The target was the biotin attachment protein from Comamonadaceae.

Target sequence: MNITLPDAAWEGVEASVEALVDRWLVQEGDTVRQCQPLATVVLVKASQDIEAPMNGRVTHILVTAGHTFHRGQPIATLERLP

Starting antibody Fv, numbered sequentially along each chain: VH: QVQLVQSGAEVRKPGASVKVSCKASGDSFSYQRLSWVRQAPGQGLEWMGGIVIGPDYTNYAQAFQGRVTITANESTSTAYMELSSLRSEDTAIYYCAREDKKIQFGGYWGAGTLVTVSS VL: DIQMTQSPSTLSASIGDRVTITCRASEGVGRYLAWYQQKPGKAPKLLIYKASSLQSGAPSRFSGSGSGTDFTLTISSLQPDDFATYYCQQYWSTTLTFGGGTKLEIK

All structures and binding outcomes described here were computed rather than measured.

## Heavy-chain Pro55Phe

The heavy-chain Pro55Phe mutant was predicted to bind more tightly than the starting antibody. Proline, in CDR-H2, had made no consistent contact with the target, whereas the phenylalanine ring lay against target Ala19, Leu20, Val42 and Thr68. Covering this largely nonpolar patch probably outweighed the loss of a contact between heavy-chain Tyr31 and target Val17. The mutant became the working design.

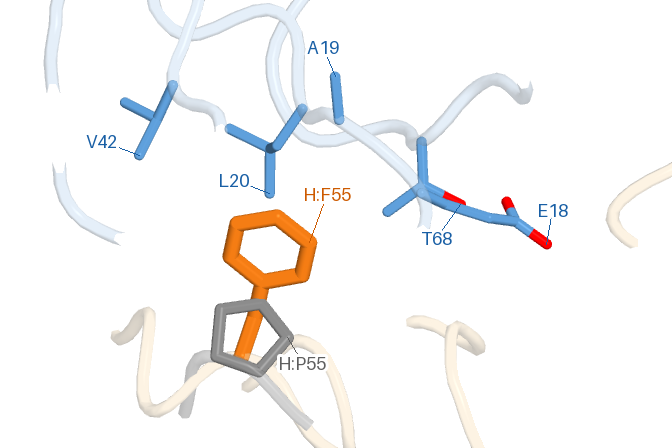
Heavy-chain Pro55Phe, with the old side chain in gray, the new one in orange, and target Glu18, Ala19, Leu20, Val42 and Thr68 in blue. Each close-up shows one of several predicted models, with close polar atoms joined by dashes; a bond that most other predictions lack is treated as absent in the text.

## Heavy-chain Val52Tyr

Heavy-chain Val52Tyr ranked far worse than the working design. The small CDR-H2 valine had rested against target Leu20. With tyrosine there, the complex could not be modelled reliably, so no new contacts could be assigned. The ring may simply have been too large for the site, and valine stayed.

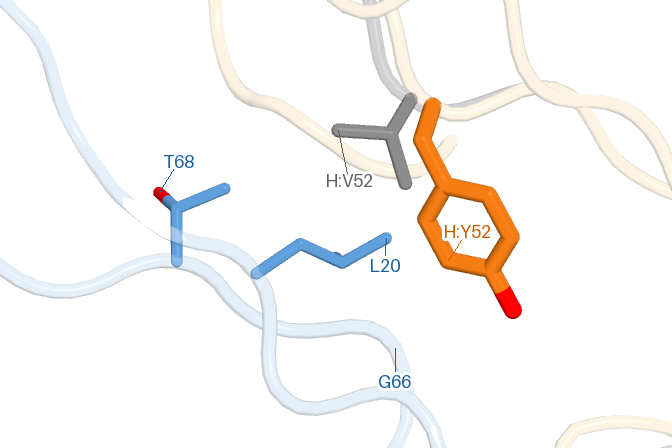
Heavy-chain Val52Tyr beside target Leu20, Gly66 and Thr68.

## Heavy-chain Tyr31Thr

In CDR-H1, heavy-chain Tyr31Thr was predicted to be neutral. Tyrosine had lain against target Glu18 and Thr68, and the shorter threonine reached only Glu18. Heavy-chain Tyr57 gained a hydrogen bond to the target Asp22 backbone, while heavy-chain Phe55 lost touch with target Val42 and heavy-chain Gln104 lost its bond to the target Thr64 backbone. The full ring seemed dispensable in this setting, but threonine offered no advantage and was not adopted.

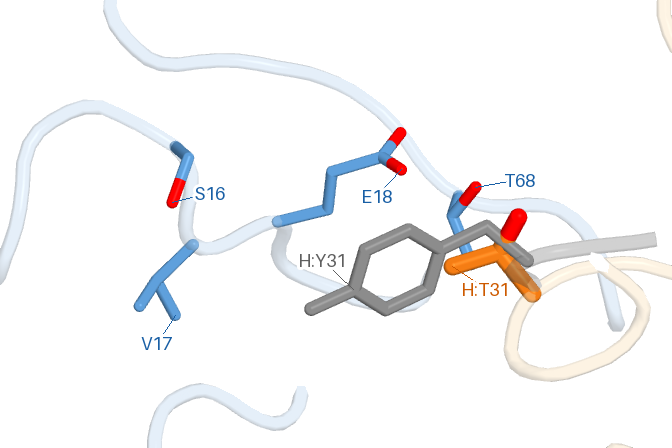
Heavy-chain Tyr31Thr with target Ser16, Val17, Glu18 and Thr68.

## Heavy-chain Glu99Leu

Predicted affinity decreased with heavy-chain Glu99Leu. This CDR-H3 glutamate had both leaned against target His67 and hydrogen bonded to it. Leucine, whose side chain cannot form hydrogen bonds, only grazed the histidine. A new contact between heavy-chain Arg33 and target Gly66 apparently did not make up for the missing polar partner, and glutamate was retained.

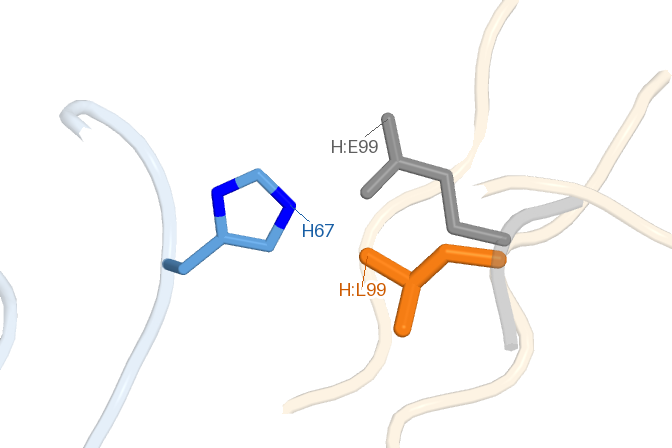
Heavy-chain Glu99Leu next to target His67.

## Heavy-chain Tyr57Lys

The heavy-chain Tyr57Lys mutant scored about level with the working design. The CDR-H2 tyrosine had covered target Leu20 and hydrogen bonded to target Asp22. Lysine kept the Leu20 contact and formed a salt bridge with Asp22, while heavy-chain Val52 picked up target Gly66. A long aliphatic stem with a charged tip seemed to do the same two jobs as the ring and hydroxyl, so the working design was unchanged.

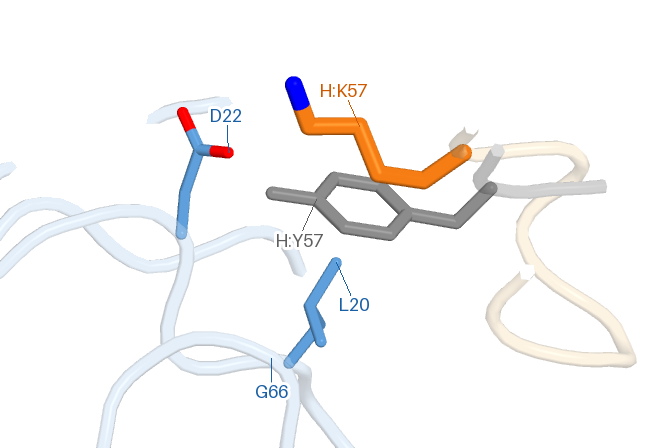
Heavy-chain Tyr57Lys with target Leu20, Asp22 and Gly66.

## Heavy-chain Glu99Ser

Heavy-chain Glu99Ser was predicted to bind more weakly. Like leucine, serine hardly reached target His67 and lost the hydrogen bond, and heavy-chain Arg33 again met target Gly66. Since serine is polar but short, the two mutants together suggested that this position needed both a hydrogen-bonding group and the length to deliver it. Glutamate remained.

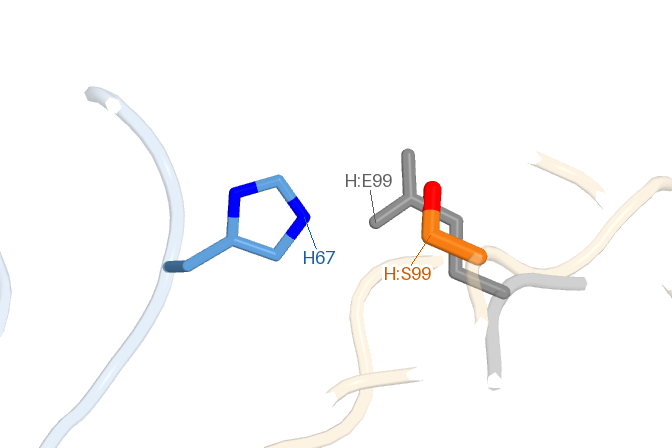
Heavy-chain Glu99Ser and target His67.

## Heavy-chain Tyr57Trp

Predicted affinity was essentially unchanged by heavy-chain Tyr57Trp. The indole preserved tyrosine's contact with target Leu20 and its hydrogen bond to target Asp22, and also spread over Asp22 and Gly66. Heavy-chain Arg33 gained a bond to the target Ala65 backbone, and heavy-chain Val52 reached Gly66.

Against that, hydrogen bonds were lost from heavy-chain Gln104 to the target Thr64 backbone and from light-chain Tyr32 to target Glu28, as was the contact of light-chain Thr94 with Ala65. Gains and losses may have cancelled, and tryptophan was not kept.

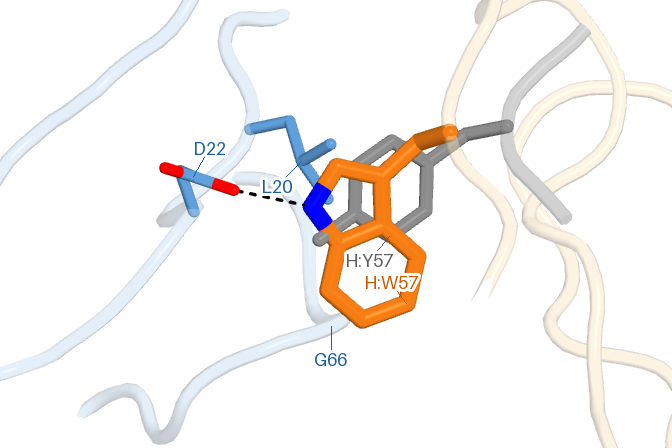
Heavy-chain Tyr57Trp alongside target Leu20, Asp22 and Gly66.

## Heavy-chain Tyr57Arg

Heavy-chain Tyr57Arg ranked about the same as the working design. Arginine behaved like lysine, lying along target Leu20 and turning the hydrogen bond with target Asp22 into a salt bridge, with heavy-chain Val52 again touching target Gly66. Every side chain tried here covered the leucine and offered a donor to the aspartate, which probably explained the tolerance. Tyrosine stayed.

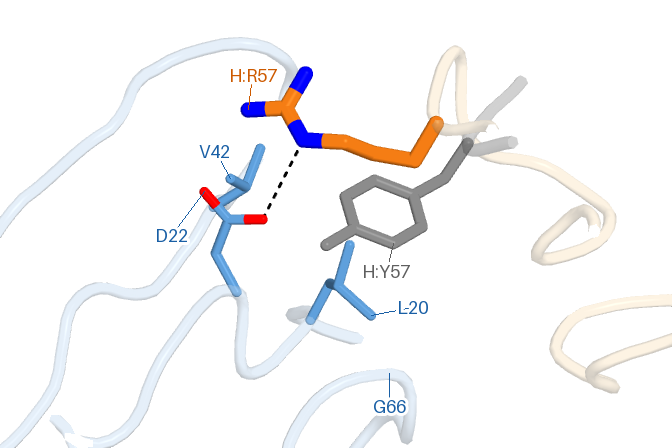
Heavy-chain Tyr57Arg near target Leu20, Asp22, Val42 and Gly66.

## Light-chain Tyr91Gln

Light-chain Tyr91Gln, in CDR-L3, scored above the working design. Neither tyrosine nor glutamine did more than brush target Thr64, so direct contacts did not explain the gain. Heavy-chain Arg33 acquired a hydrogen bond to the target Ala65 backbone, while the backbone of heavy-chain Gln104 lost one to target His67. The smaller side chain may have let neighboring loops settle differently. It joined heavy-chain Phe55 in the working design.

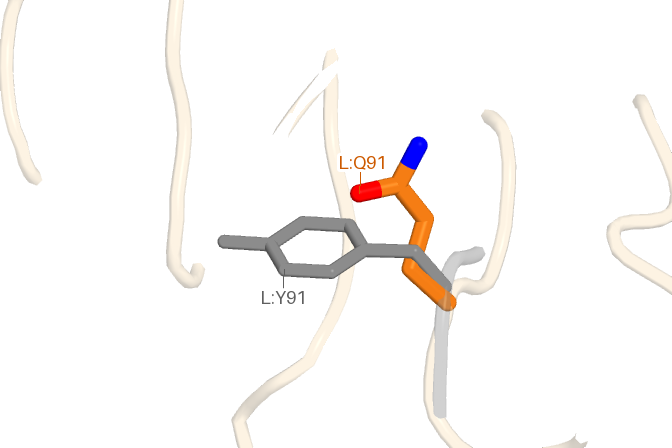
Light-chain Tyr91Gln, with no target residue close enough to be drawn.

## Heavy-chain Phe105Tyr

The heavy-chain Phe105Tyr replacement was predicted to be neutral. Neither ring at this CDR-H3 position engaged the target consistently, so the added hydroxyl had no evident partner there. Hydrogen bonds appeared elsewhere, from heavy-chain Arg33 and the heavy-chain Gln104 backbone to target His67, and from heavy-chain Tyr57 to the target Asp22 backbone. They brought no predicted benefit, and phenylalanine was kept.

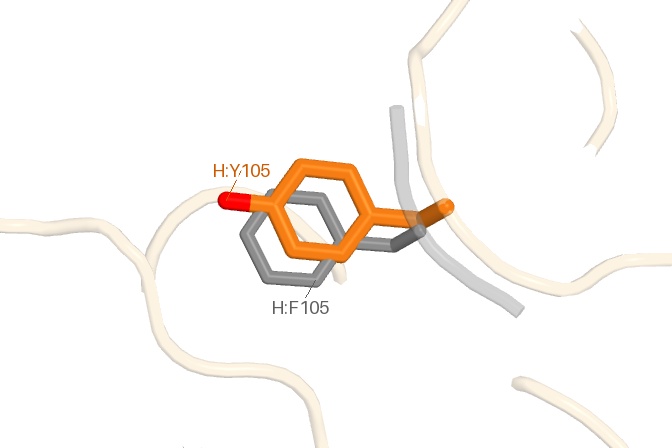
Heavy-chain Phe105Tyr, which has no target residue near enough to show.

## Heavy-chain Val52Trp

Predicted affinity decreased sharply with heavy-chain Val52Trp. Tryptophan maintained valine's contact with target Leu20, extended to target Gly66 and hydrogen bonded to its backbone. Heavy-chain Arg33 also reached Gly66, and the heavy-chain Gln104 backbone bonded to target His67. These added contacts did not account for the decline. Both large aromatics had now fared badly here, suggesting that bulk crowded the site or strained the loop, and valine was retained.

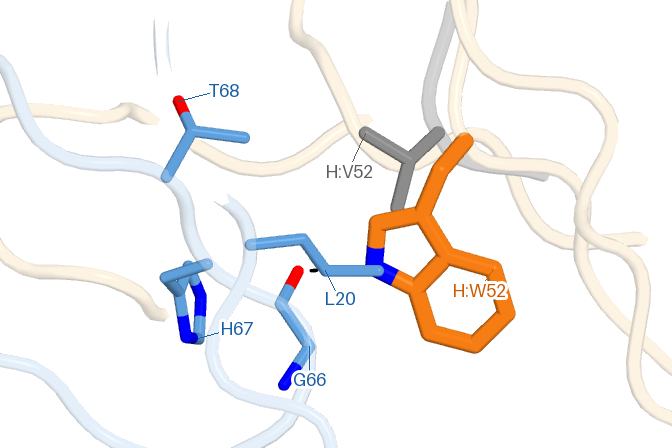
Heavy-chain Val52Trp with target Leu20, Gly66, His67 and Thr68.

## Heavy-chain Tyr31Ile

Heavy-chain Tyr31Ile ranked worse. In the current working design, tyrosine lay against target Glu18 and Thr68 and hydrogen bonded to the Glu18 backbone, whereas isoleucine scarcely met either residue. Heavy-chain Lys101 lost its bond to Thr68, and heavy-chain Gln104 lost those to the backbone of target Leu62 and Thr64.

This wider loosening probably outweighed new contacts of heavy-chain Tyr57 with the target Asp22 backbone and light-chain Trp92 with Thr64. The neutral threonine mutant, made on an earlier background, had at least held on to Glu18. Isoleucine was dropped.

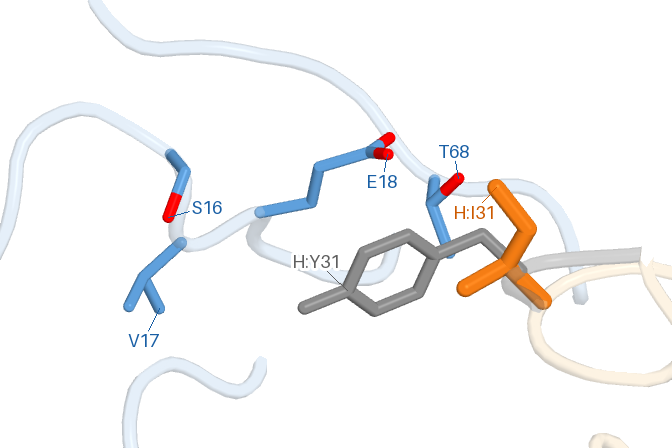
Heavy-chain Tyr31Ile beside target Ser16, Val17, Glu18 and Thr68.

## Heavy-chain Tyr31Lys

The heavy-chain Tyr31Lys mutant scored below the working design. Although its charge complemented target Glu18, lysine formed no salt bridge and made only glancing contact with Glu18 and Thr68. Light-chain Trp92 reached target Thr64, but heavy-chain Gln104 lost its hydrogen bonds to that residue and to the target Leu62 backbone. An opposite charge nearby seemed a poor substitute for a well-seated side chain, and tyrosine stayed.

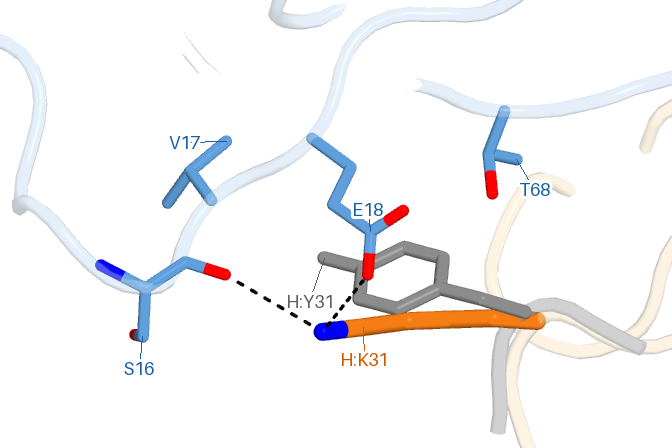
Heavy-chain Tyr31Lys near target Ser16, Val17, Glu18 and Thr68.

## Heavy-chain Tyr31Glu

Heavy-chain Tyr31Glu was predicted to be deleterious. It gave up tyrosine's contacts and set a carboxylate close to target Glu18, where repulsion was likely. The surrounding changes resembled those with isoleucine: heavy-chain Tyr57 and light-chain Trp92 gained the same contacts, and heavy-chain Gln104 lost the same backbone partners. Light-chain Tyr32 also slipped off target Ile61. Because uncharged and basic replacements had also ranked worse, repulsion was probably only part of the cause. The mutant was set aside.

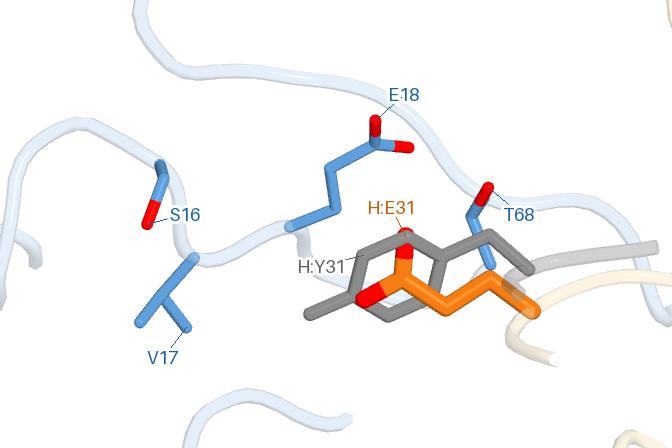
Heavy-chain Tyr31Glu with target Ser16, Val17, Glu18 and Thr68.

## Heavy-chain Gln104Gly

With heavy-chain Gln104Gly, the antibody was predicted to bind more weakly. This CDR-H3 glutamine had hydrogen bonded to the backbone of target Leu62 and Thr64 and to the side chains of target Thr64 and His67, while also resting against the histidine. Glycine kept none of this.

Heavy-chain Glu99 also lost its close fit with His67, and light-chain Tyr32 lost its bond to target Glu28 and its fit against target Ile61, although light-chain Trp92 gained Thr64. The amide, able both to donate and to accept hydrogen bonds, appeared to anchor this stretch of the target, so glutamine was kept.

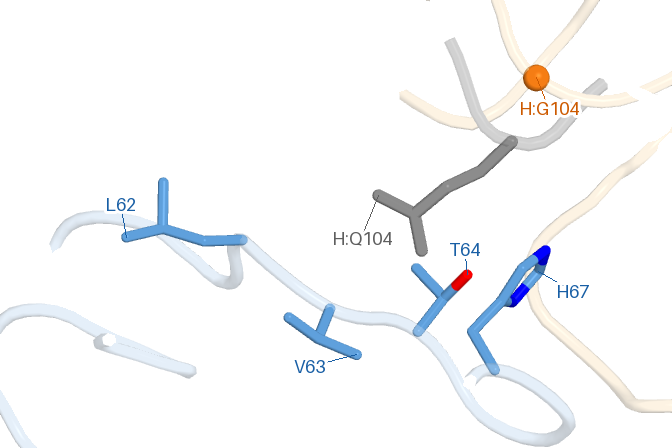
Heavy-chain Gln104Gly with target Leu62, Val63, Thr64 and His67.

## Heavy-chain Tyr31Arg

Heavy-chain Tyr31Arg scored below the working design. Arginine lay against target Glu18 and formed a salt bridge with it, but lacked tyrosine's backbone hydrogen bond and its contact with target Thr68. Heavy-chain Lys101 lost its own salt bridge to Glu18, so one ion pair seemed merely to replace another.

Heavy-chain Glu99 also fitted less closely against target His67, and heavy-chain Gln104 released the target Leu62 backbone. The recurring gains at heavy-chain Tyr57 and light-chain Trp92 apparently did not compensate, and tyrosine remained.

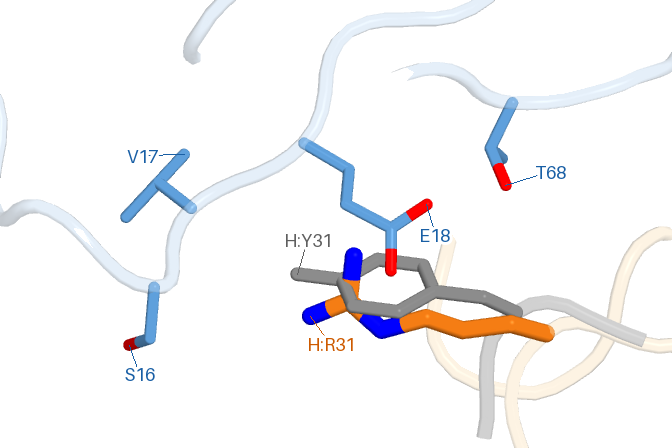
Heavy-chain Tyr31Arg beside target Ser16, Val17, Glu18 and Thr68.

## Light-chain Tyr32Phe

Predicted affinity increased with light-chain Tyr32Phe. The CDR-L1 tyrosine had hydrogen bonded to target Glu28 and the target Ile61 backbone while lying against Ile61 and Thr64. Phenylalanine gave up those bonds, but its ring contacted all three residues. Heavy-chain Arg33 gained a hydrogen bond to target His67, and light-chain Trp92 reached Thr64.

A hydroxyl must shed water to bond at an interface, so its bonds may have been worth little, and the plain ring may have fitted better. The replacement was carried into the working design.

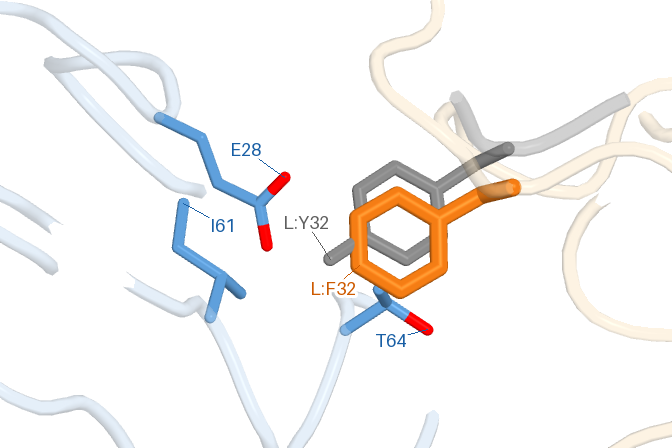
Light-chain Tyr32Phe with target Glu28, Ile61 and Thr64.

## Heavy-chain Tyr31Arg with light-chain Phe32

Tried on the updated working design, heavy-chain Tyr31Arg again ranked worse. Tyrosine here simply lay against target Glu18 and Thr68. Arginine kept the Glu18 contact, added a salt bridge to it and hydrogen bonded to the target Ser16 backbone, but left Thr68. No losses appeared elsewhere, and threonine had earlier left Thr68 without penalty, so the contacts did not fully explain the result. Tyrosine was retained.

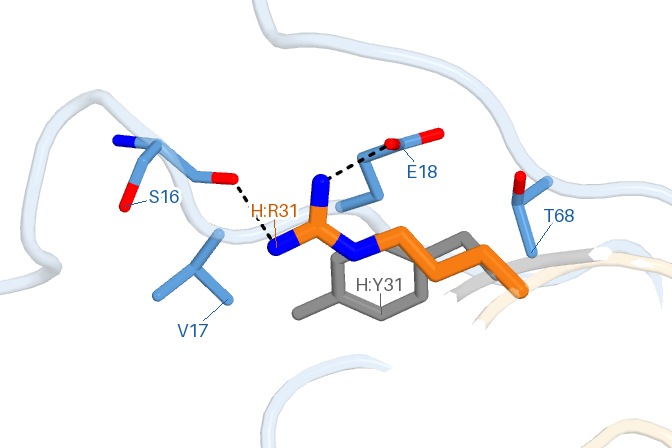
Heavy-chain Tyr31Arg in the light-chain Phe32 background, with target Ser16, Val17, Glu18 and Thr68.

## The final design and what the target favored

The best design combined heavy-chain Pro55Phe with light-chain Tyr91Gln + Tyr32Phe. It ranked far better than the starting antibody, and its interface was predicted with confidence.

Final sequence: VH: QVQLVQSGAEVRKPGASVKVSCKASGDSFSYQRLSWVRQAPGQGLEWMGGIVIGFDYTNYAQAFQGRVTITANESTSTAYMELSSLRSEDTAIYYCAREDKKIQFGGYWGAGTLVTVSS VL: DIQMTQSPSTLSASIGDRVTITCRASEGVGRFLAWYQQKPGKAPKLLIYKASSLQSGAPSRFSGSGSGTDFTLTISSLQPDDFATYYCQQQWSTTLTFGGGTKLEIK

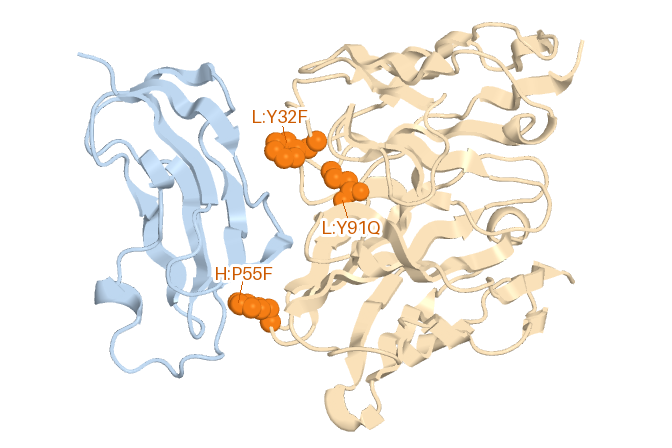
The final complex, with the target in pale blue, the antibody in pale orange and the side chains that differ from the start as orange spheres.

The predictions favored nonpolar rings at two sites: heavy-chain Phe55 over target Ala19, Leu20, Val42 and Thr68, and light-chain Phe32 against target Glu28, Ile61 and Thr64. Between them, they favored polar side chains with reach, namely heavy-chain Glu99 for target His67 and heavy-chain Gln104 for His67 and the Leu62 to Thr64 backbone. Glutamine was preferred to tyrosine at light-chain 91, probably for indirect reasons.

Heavy-chain 57 accepted any tested side chain that covered target Leu20 and donated a hydrogen bond to target Asp22. Heavy-chain 31 did best with tyrosine, matched only by threonine on an earlier background. Other modelled contacts were never tested by replacement, including heavy-chain Arg33 with target Ala65 and His67, heavy-chain Lys101 with target Glu18, light-chain Arg31 with target Glu28, and light-chain Trp92 with target Trp24, Gln27, Ile61 and Thr64.

The predictions argued against large aromatics in place of the small heavy-chain Val52, against stripping the polar groups or length from heavy-chain 99 and 104, and against isoleucine or either charge at heavy-chain 31. New salt bridges to target Glu18 or Asp22 brought no predicted gain, so this target appeared to favor well-fitted rings around an intact polar center over added charge.